The target was a SWIM-type domain-containing protein.

Target sequence: MAHLVTLDKTDDDSTDSASRREKARTEEMVVIPEMTADGFATGLYDVHSGSGSAYTVDLDAVIPCDCPDMEYNSPENGCKHFQRVQMMVDETPLPAPDEPAEDYLAALADARDNLLDSLAFHEERAATLNYLVEAADNALDN

Starting minibinder sequence: SKKKLKEKLEKMLKVEEKFIKDMKEAKEEFEKGLISEEEAFIKMVAAKNIHQQKWNKIEEMPN

Co-folded model of the target and the binder:
Amino acid sequence: MAHLVTLDKTDDDSTDSASRREKARTEEMVVIPEMTADGFATGLYDVHSGSGSAYTVDLDAVIPCDCPDMEYNSPENGCKHFQRVQMMVDETPLPAPDEPAEDYLAALADARDNLLDSLAFHEERAATLNYLVEAADNALDN
Amino acid sequence: SKKKLKEKLEKMLKVEEKFIKDMKEAKEEFEKGLISEEEAFIKMVAAKNIHQQKWNKIEEMPN
Repeated sequence: MAHLVTLDKTDDDSTDSASRREKARTEEMVVIPEMTADGFATGLYDVHSGSGSAYTVDLDAVIPCDCPDMEYNSPENGCKHFQRVQMMVDETPLPAPDEPAEDYLAALADARDNLLDSLAFHEERAATLNYLVEAADNALDN
Repeated sequence: SKKKLKEKLEKMLKVEEKFIKDMKEAKEEFEKGLISEEEAFIKMVAAKNIHQQKWNKIEEMPN
């Protein structure tokens, strides 16, 4: 059994900006843009964590997220939720304030198609990995 | 070591297989009309993010 539980360094990460950025990059969070009843983006984003917590992010606000980390620690580069939304601006079709829902949905469809186009690459890499695992297994048995 | 290399490759393979499965499931649900375009994209982005998280951790493992 690998004993990777010796990550005692995590005690130092509670105030570390690098730790929040790593969590923003790697934690399971789902970002849902808020829409008005008339079908326009509000500029707010609901960030849902795997734990079931949900917080609202406003990239333009002085206090950009309503989570406890922002309230109690006021981190210099923002909480992990804020940083996740910042990263997504560059990587996904997040709507700008007042953007029509249909434009956002069209951008989503294009992004979805791009993700689906990547399936061939991942299937090829899985086949390569399977071959390499078999080769490594044979080397260990002999 | 060869044992550590095999373990790393096995983890990478599992991560790839999980991503492919999740992507294909979301695609199928969307094509069957079970989920909307937004729901399908959210599922696919979630699968991509989980893949990136696990892949990055595996790449940090010693060979």

All structures, and the effect of each substitution on binding, were predicted computationally rather than measured.

The first variant was p.Met44Lys + p.Trp55Leu, both in helix 2 of the binder. Met44 had rested against target Arg112 and Leu116, and Trp55 against target Arg125 and Leu129. Applied to this binder, the pair was predicted to be strongly detrimental to binding. The variant could not be placed reliably on the target, so its contacts were unknown. A positive charge beside target Arg112, the loss of a broad aromatic surface, or both may have been responsible. The starting sequence remained the working design.

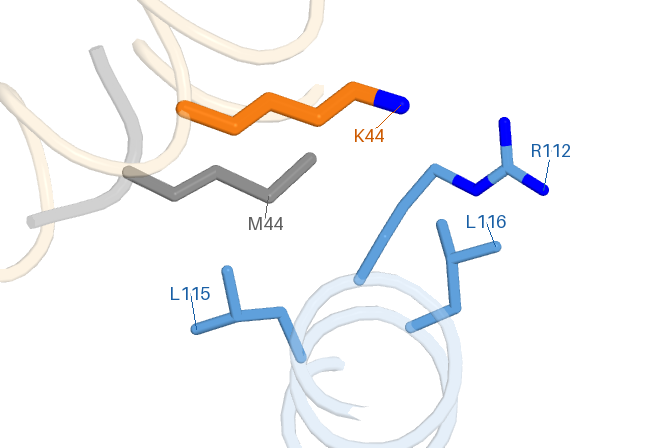
Binder p.Met44Lys is shown with the old side chain in gray, the new one in orange, and target Arg112, Leu115 and Leu116 in blue. Each close-up shows one of several predicted models, with close polar atoms joined by dashes; some don't hold up in repeat predictions, and the text doesn't count them.

In helix 1, p.Leu13Val + p.Phe19Tyr replaced a leucine touching target Ala126, Leu129 and Asn130 and a phenylalanine touching target His122. Binding was expected to stay about level with the working design. Binder Val13 no longer reached target Ala126, while Tyr19 still met target His122, so these conservative changes probably preserved enough packing. Neither was retained.

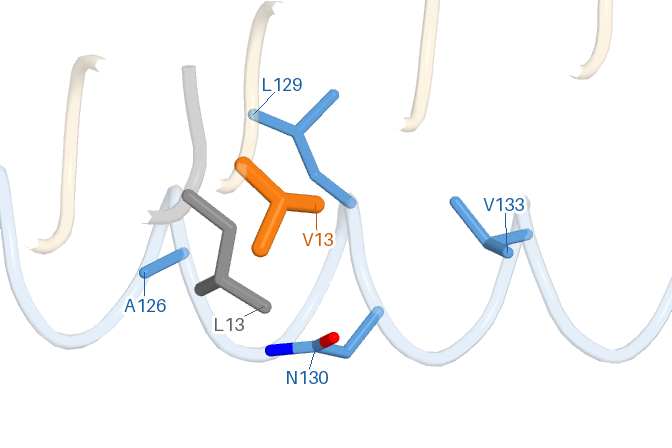
Binder p.Leu13Val is shown with target Ala126, Leu129, Asn130 and Val133.

Variant p.Gln53Lys altered a helix 2 residue that lay against target Thr26. The prediction was essentially unaltered binding. The lysine found no stable partner, and binder Met44 lost contact with target Arg112. The glutamine's contact appeared to contribute little, and the working design was unchanged.

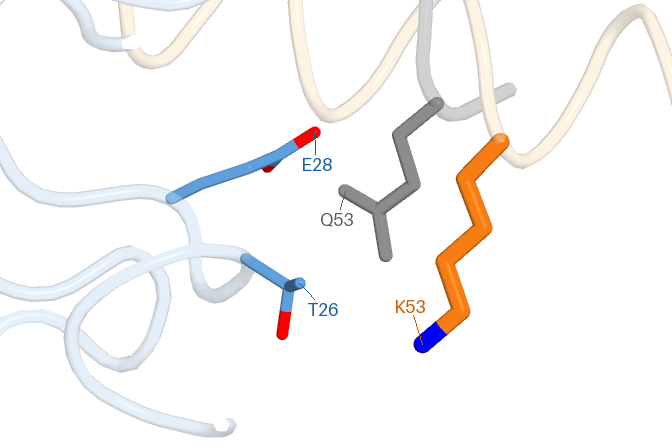
Binder p.Gln53Lys is shown with target Thr26 and Glu28.

Variant p.Phe30Tyr + p.Glu38Tyr involved both binder helices: Phe30 had grazed target Arg112, and Glu38 had contacted target Leu108. The pair was predicted to be neutral for binding. The binder shifted, with its Tyr30 making no persistent contact and its Tyr38 reaching target Met35, Gly39 and Leu108. This wider reach brought no evident net benefit, and the variant was set aside.

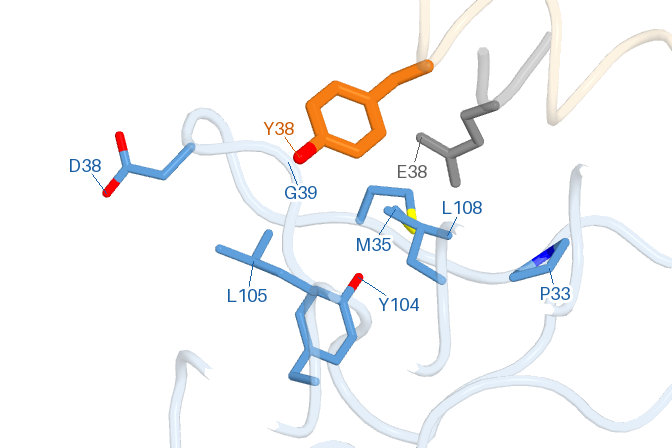
Binder p.Glu38Tyr is shown among target residues including Met35, Gly39, Tyr104 and Leu108.

In p.Lys6Gln + p.Phe19Tyr, the helix 1 lysine had lain along target Ala136, Asp137 and Leu140, forming a salt bridge with the aspartate, and the phenylalanine had touched target His122. Binding was expected to remain near that of the working design. Binder Gln6 touched target Ala136 and hydrogen-bonded to Asp137, perhaps compensating for the salt bridge, while the tyrosine kept the histidine contact. Neither substitution was carried forward.

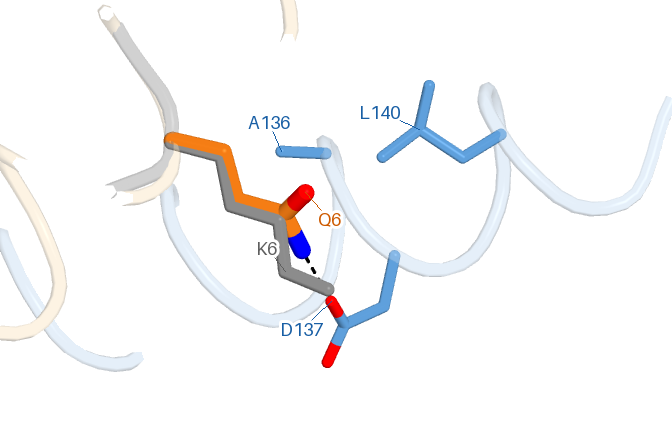
Binder p.Lys6Gln is shown with target Ala136, Asp137 and Leu140, the old binder superposed on the new pose.

Variant p.Trp55Tyr exchanged the helix 2 tryptophan lying against target Arg125 and Leu129. Modelling indicated little change in binding. The tyrosine held only the arginine, and binder Glu16 lost its packing against target His122. A smaller aromatic ring thus seemed adequate, although the working design kept tryptophan.

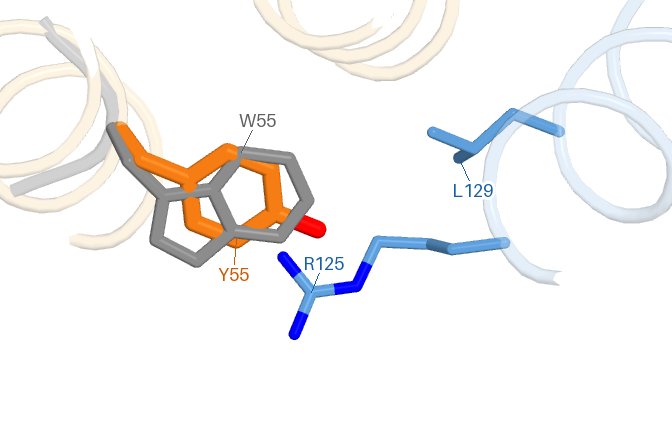
Binder p.Trp55Tyr is shown with target Arg125 and Leu129, the old binder superposed on the new pose.

Next, p.Phe19Tyr was examined alone, at the helix 1 position facing target His122. It was predicted to be neutral and was not adopted. The ring still met the histidine, suggesting that the added hydroxyl neither disturbed nor reinforced this aromatic contact.

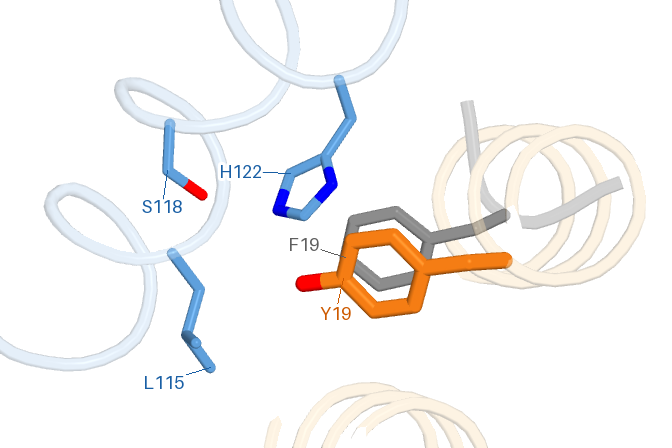
Binder p.Phe19Tyr is shown with target Leu115, Ser118 and His122.

Variant p.Ala40Ser changed a helix 2 alanine that had no consistent contact with the target. Binding was expected to increase relative to the working design. Binder Ser40 sat against target Arg112 and hydrogen-bonded to it, and binder Gln53 gained contact with target Glu22. The small hydroxyl probably gave the arginine a polar partner without crowding it. This variant became the working design.

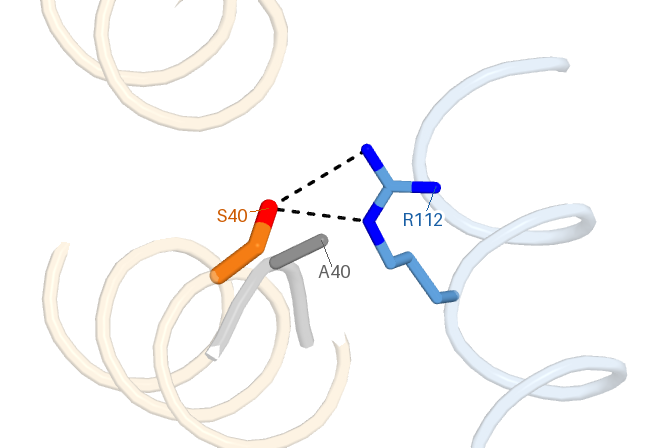
Binder p.Ala40Ser is shown with target Arg112.

Variant p.Lys2Ile + p.Ile50Ser replaced a helix 1 lysine touching target Leu140 and a helix 2 isoleucine that by then only brushed target Thr26. The computed result was largely unaltered binding. Binder Ile2 spread over target Ala136, Ala139 and Leu140, whereas Ser50 had no lasting partner. Binder Glu37 and Ile42 gained target Leu108 and Ile32, respectively, while binder Val45 and Gln53 lost target Thr92 and Glu22. Gains and losses may have cancelled, and the pair was dropped.

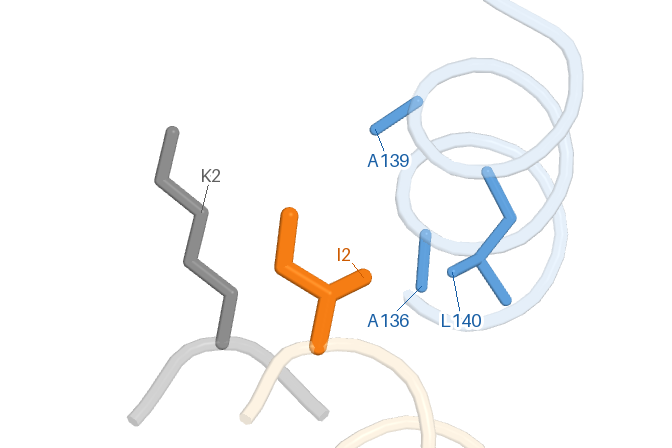
Binder p.Lys2Ile is shown with target Ala136, Ala139 and Leu140.

Variant p.Glu16Asp + p.Ile20Tyr altered the middle of helix 1. Glu16 had contacted target His122, Arg125 and Ala126, with a hydrogen bond to the histidine and a salt bridge to the arginine, and Ile20 had nestled against target Leu119, His122 and Glu123. The pair was predicted to be highly detrimental and was discarded. Binder Asp16 kept the salt bridge and Tyr20 hydrogen-bonded to target Glu123, but neither engaged the histidine, and binder Lys24 lost its salt bridge to target Glu123. The shorter acid, the bulkier ring, or both probably disrupted the fit around target His122.

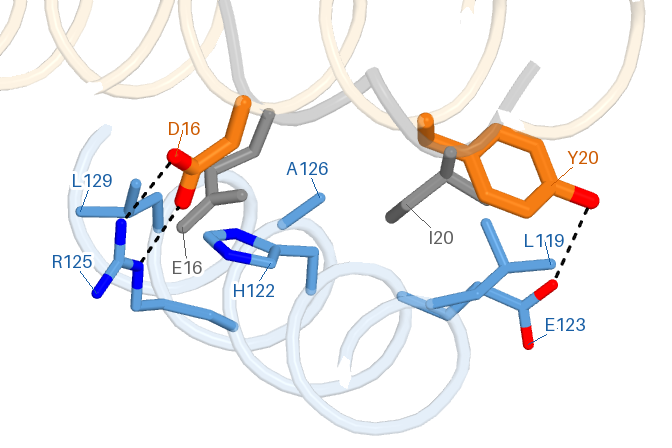
Binder p.Glu16Asp + p.Ile20Tyr is shown with target Leu119, His122, Glu123, Arg125, Ala126 and Leu129.

Variant p.Ser40Phe replaced the helix 2 serine that hydrogen-bonded to target Arg112. Binding was expected to decrease relative to the working design. The ring touched target Arg112 and Leu116 but could not supply the hydrogen bond. Binder Met23 also lost target Leu116, and binder Glu37 no longer rested on target Ala109 and Arg112. The site appeared to suit a small polar group better than hydrophobic bulk, and serine was kept.

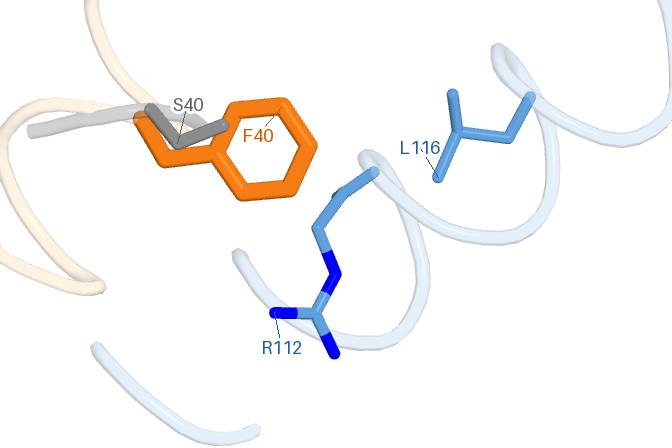
Binder p.Ser40Phe is shown with target Arg112 and Leu116, the old binder superposed on the new pose.

In p.Lys27Met + p.Phe30Asp, the original helix 1 residues had leaned on target Leu116 and Arg112, respectively. Modelling indicated impaired binding. Binder Met27 preserved the leucine contact, but Asp30 made no stable contact despite a charge complementary to the arginine, and binder Glu37 lost packing against target Ala109 and Arg112. Removal of the aromatic cover over the arginine was a plausible cause, though it was not isolated. The pair was not retained.

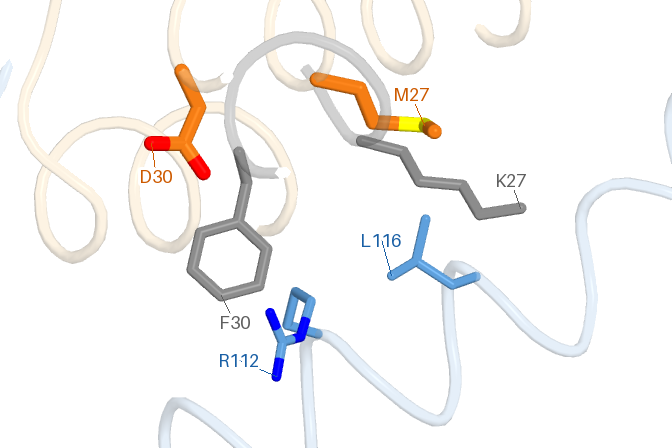
Binder p.Lys27Met + p.Phe30Asp is shown with target Arg112 and Leu116.

Variant p.Met23Ser + p.Lys57Arg changed a helix 1 methionine spanning target Leu115, Leu116 and Leu119 and a helix 2 lysine salt-bridged to target Glu22. It was predicted to be detrimental to binding. Binder Ser23 reached only target Leu119, Arg57 had no steady partner, and binder Glu37 lost its salt bridge to target Arg112. Serine was probably too small and polar for the leucine patch, although the lost charge pairs may also have mattered. The working design stood.

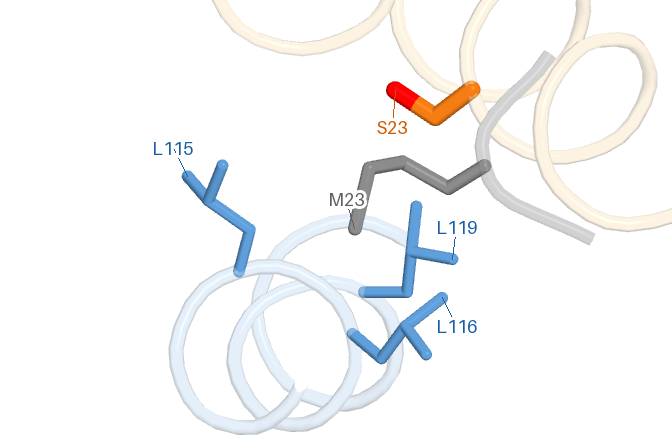
Binder p.Met23Ser is shown with target Leu115, Leu116 and Leu119.

Variant p.Glu29Leu concerned a helix 1 position without sustained target contact. Binding was expected to stay level with the working design. The leucine likewise remained outside the interface, which presumably explained the result, and it was not kept.

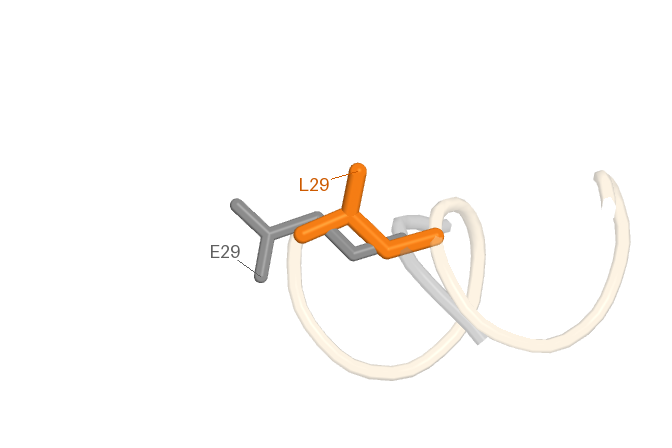
Binder p.Glu29Leu is shown, with no target residue near enough to be drawn.

Variant p.Leu13Arg placed a charge where helix 1 met target Ala126, Leu129 and Asn130. The prediction was essentially unchanged binding. The arginine gave up the alanine but still lay against target Leu129 and Asn130, hydrogen-bonding to the latter. Its aliphatic stem probably stood in for leucine, which remained in the working design.

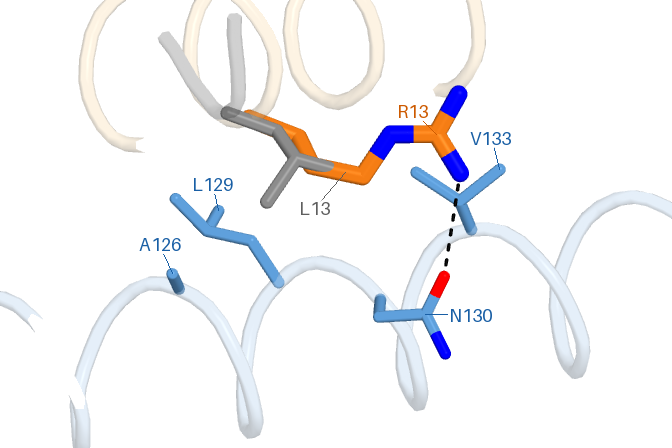
Binder p.Leu13Arg is shown with target Ala126, Leu129, Asn130 and Val133.

In p.Lys24Glu + p.Ile50Val, the helix 1 lysine had touched target Leu119 and formed a salt bridge with Glu123, while the helix 2 isoleucine had skimmed target Thr26. The pair was predicted to be neutral and was not adopted. Binder Glu24 sat near the like charge of target Glu123, and Val50 made no lasting contact. These contacts did not explain why the charge reversal was tolerated.

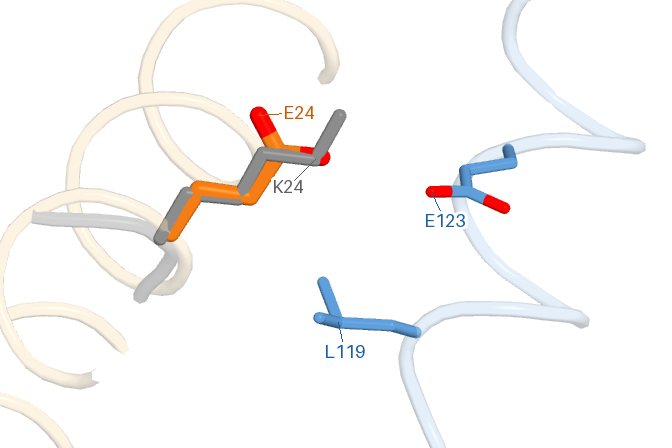
Binder p.Lys24Glu is shown with target Leu119 and Glu123.

Variant p.Lys6Leu + p.Lys48Ser replaced a lysine in each binder helix. Lys6 had contacted target Ala136, Asp137 and Leu140, salt-bridging the aspartate, and Lys48 had touched target Leu115. Binding was expected to rise relative to the working design. Binder Leu6 gave up the salt bridge but kept those neighbors and added target Val133, while Ser48 had no regular contact. Binder Glu38 moved from target Tyr104 to Ile32 and Leu105, and binder Phe41 from target Thr92 to Val30. Leucine may have suited its largely nonpolar surroundings, or serine may have let helix 2 resettle, but the effects were not separated. Both substitutions entered the working design.

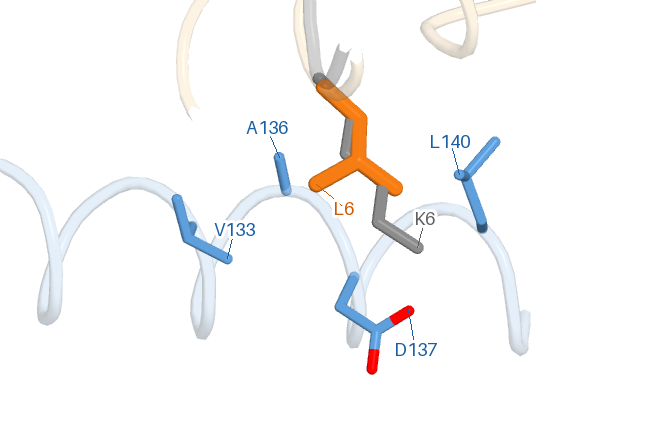
Binder p.Lys6Leu is shown with target Val133, Ala136, Asp137 and Leu140, the old binder superposed on the new pose.

Variant p.Ile42Leu altered a helix 2 residue seated against the target's strands at Val30, Ile32 and His48. The modelled outcome was impaired binding. The leucine merely grazed target Val31, binder Glu38 returned from target Ile32 and Leu105 to Tyr104, and binder Phe41 lost target Val30. Because the isomers are similarly hydrophobic, isoleucine's β-branched shape probably mattered, and it was retained.

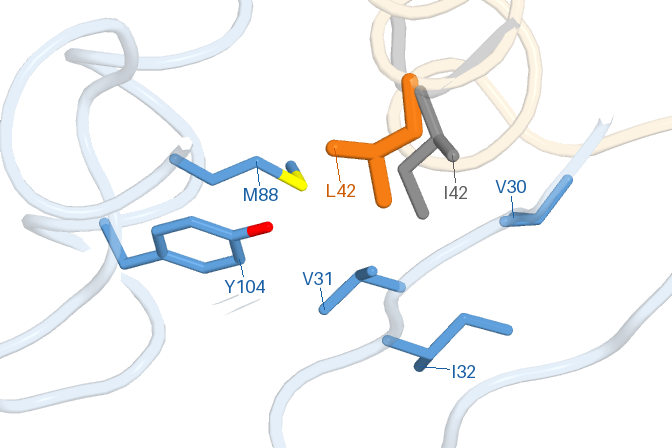
Binder p.Ile42Leu is shown with target Val30, Val31, Ile32, Met88 and Tyr104, the old binder superposed on the new pose.

Variant p.Met44Leu replaced the helix 2 methionine adjoining target Arg112 and Leu116. Applied to this binder, it was predicted to be beneficial. The leucine kept those contacts and added target Leu115. Binder Met23 exchanged target Leu115 and Leu116 for His122, and binder Glu37 lost its salt bridge to target Arg112. A branched, less flexible hydrophobic side chain probably fitted the leucine patch well enough to outweigh the losses. The substitution was carried forward.

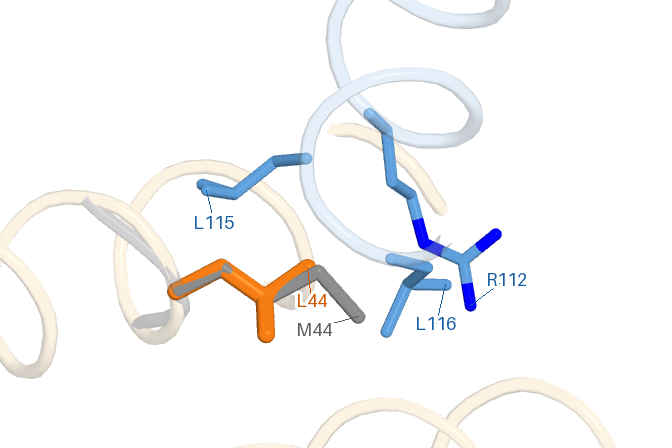
Binder p.Met44Leu is shown with target Arg112, Leu115 and Leu116.

The best design overall carried p.Lys6Leu + p.Ala40Ser + p.Met44Leu + p.Lys48Ser. It was predicted to bind far better than the starting sequence, and its interface was modelled with confidence.

Final sequence: SKKKLLEKLEKMLKVEEKFIKDMKEAKEEFEKGLISEEESFIKLVAASNIHQQKWNKIEEMPN

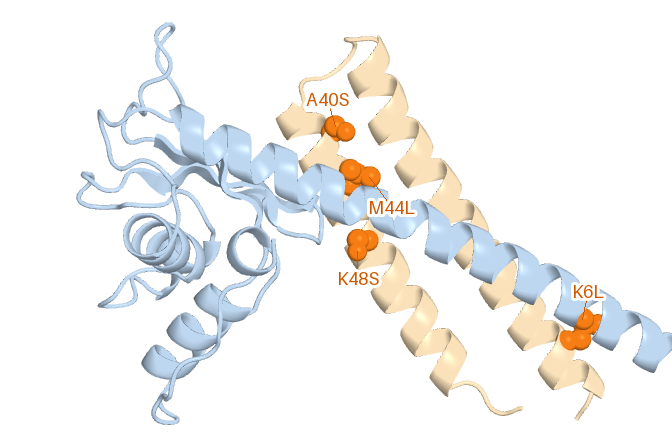
The final complex is shown with the target in pale blue, the binder in pale orange, and side chains differing from the start as orange spheres.

Overall, the predictions favored hydrophobic coverage of the target's helical face from Leu108 to Leu140, with well-placed polar partners. In binder helix 1, this meant leucine at position 6 near target Val133 and Leu140 (favored together with Ser48), an aromatic ring at 19, and Met23 against target Leu119. Binder Glu16 and Ile20 were best left in place around target His122, with the acid also reaching target Arg125. In helix 2, the predictions favored a small hydrogen-bonding residue at 40 for target Arg112, isoleucine at 42 for the target's strands, and leucine at 44 for target Leu115 and Leu116. Binder Phe41 bridged the target's helical and strand surfaces but was never varied, and either tryptophan or tyrosine served at 55.

The predictions disfavored phenylalanine at binder position 40 and leucine at 42. On the evidence of paired substitutions only, they also disfavored binder Lys44 with Leu55, Asp16 with Tyr20, Met27 with Asp30, and Ser23 with Arg57. Binder positions 2, 13, 24, 29, 38, 50 and 53 tolerated the substitutions tried, and added contacts alone did not ensure better predicted binding.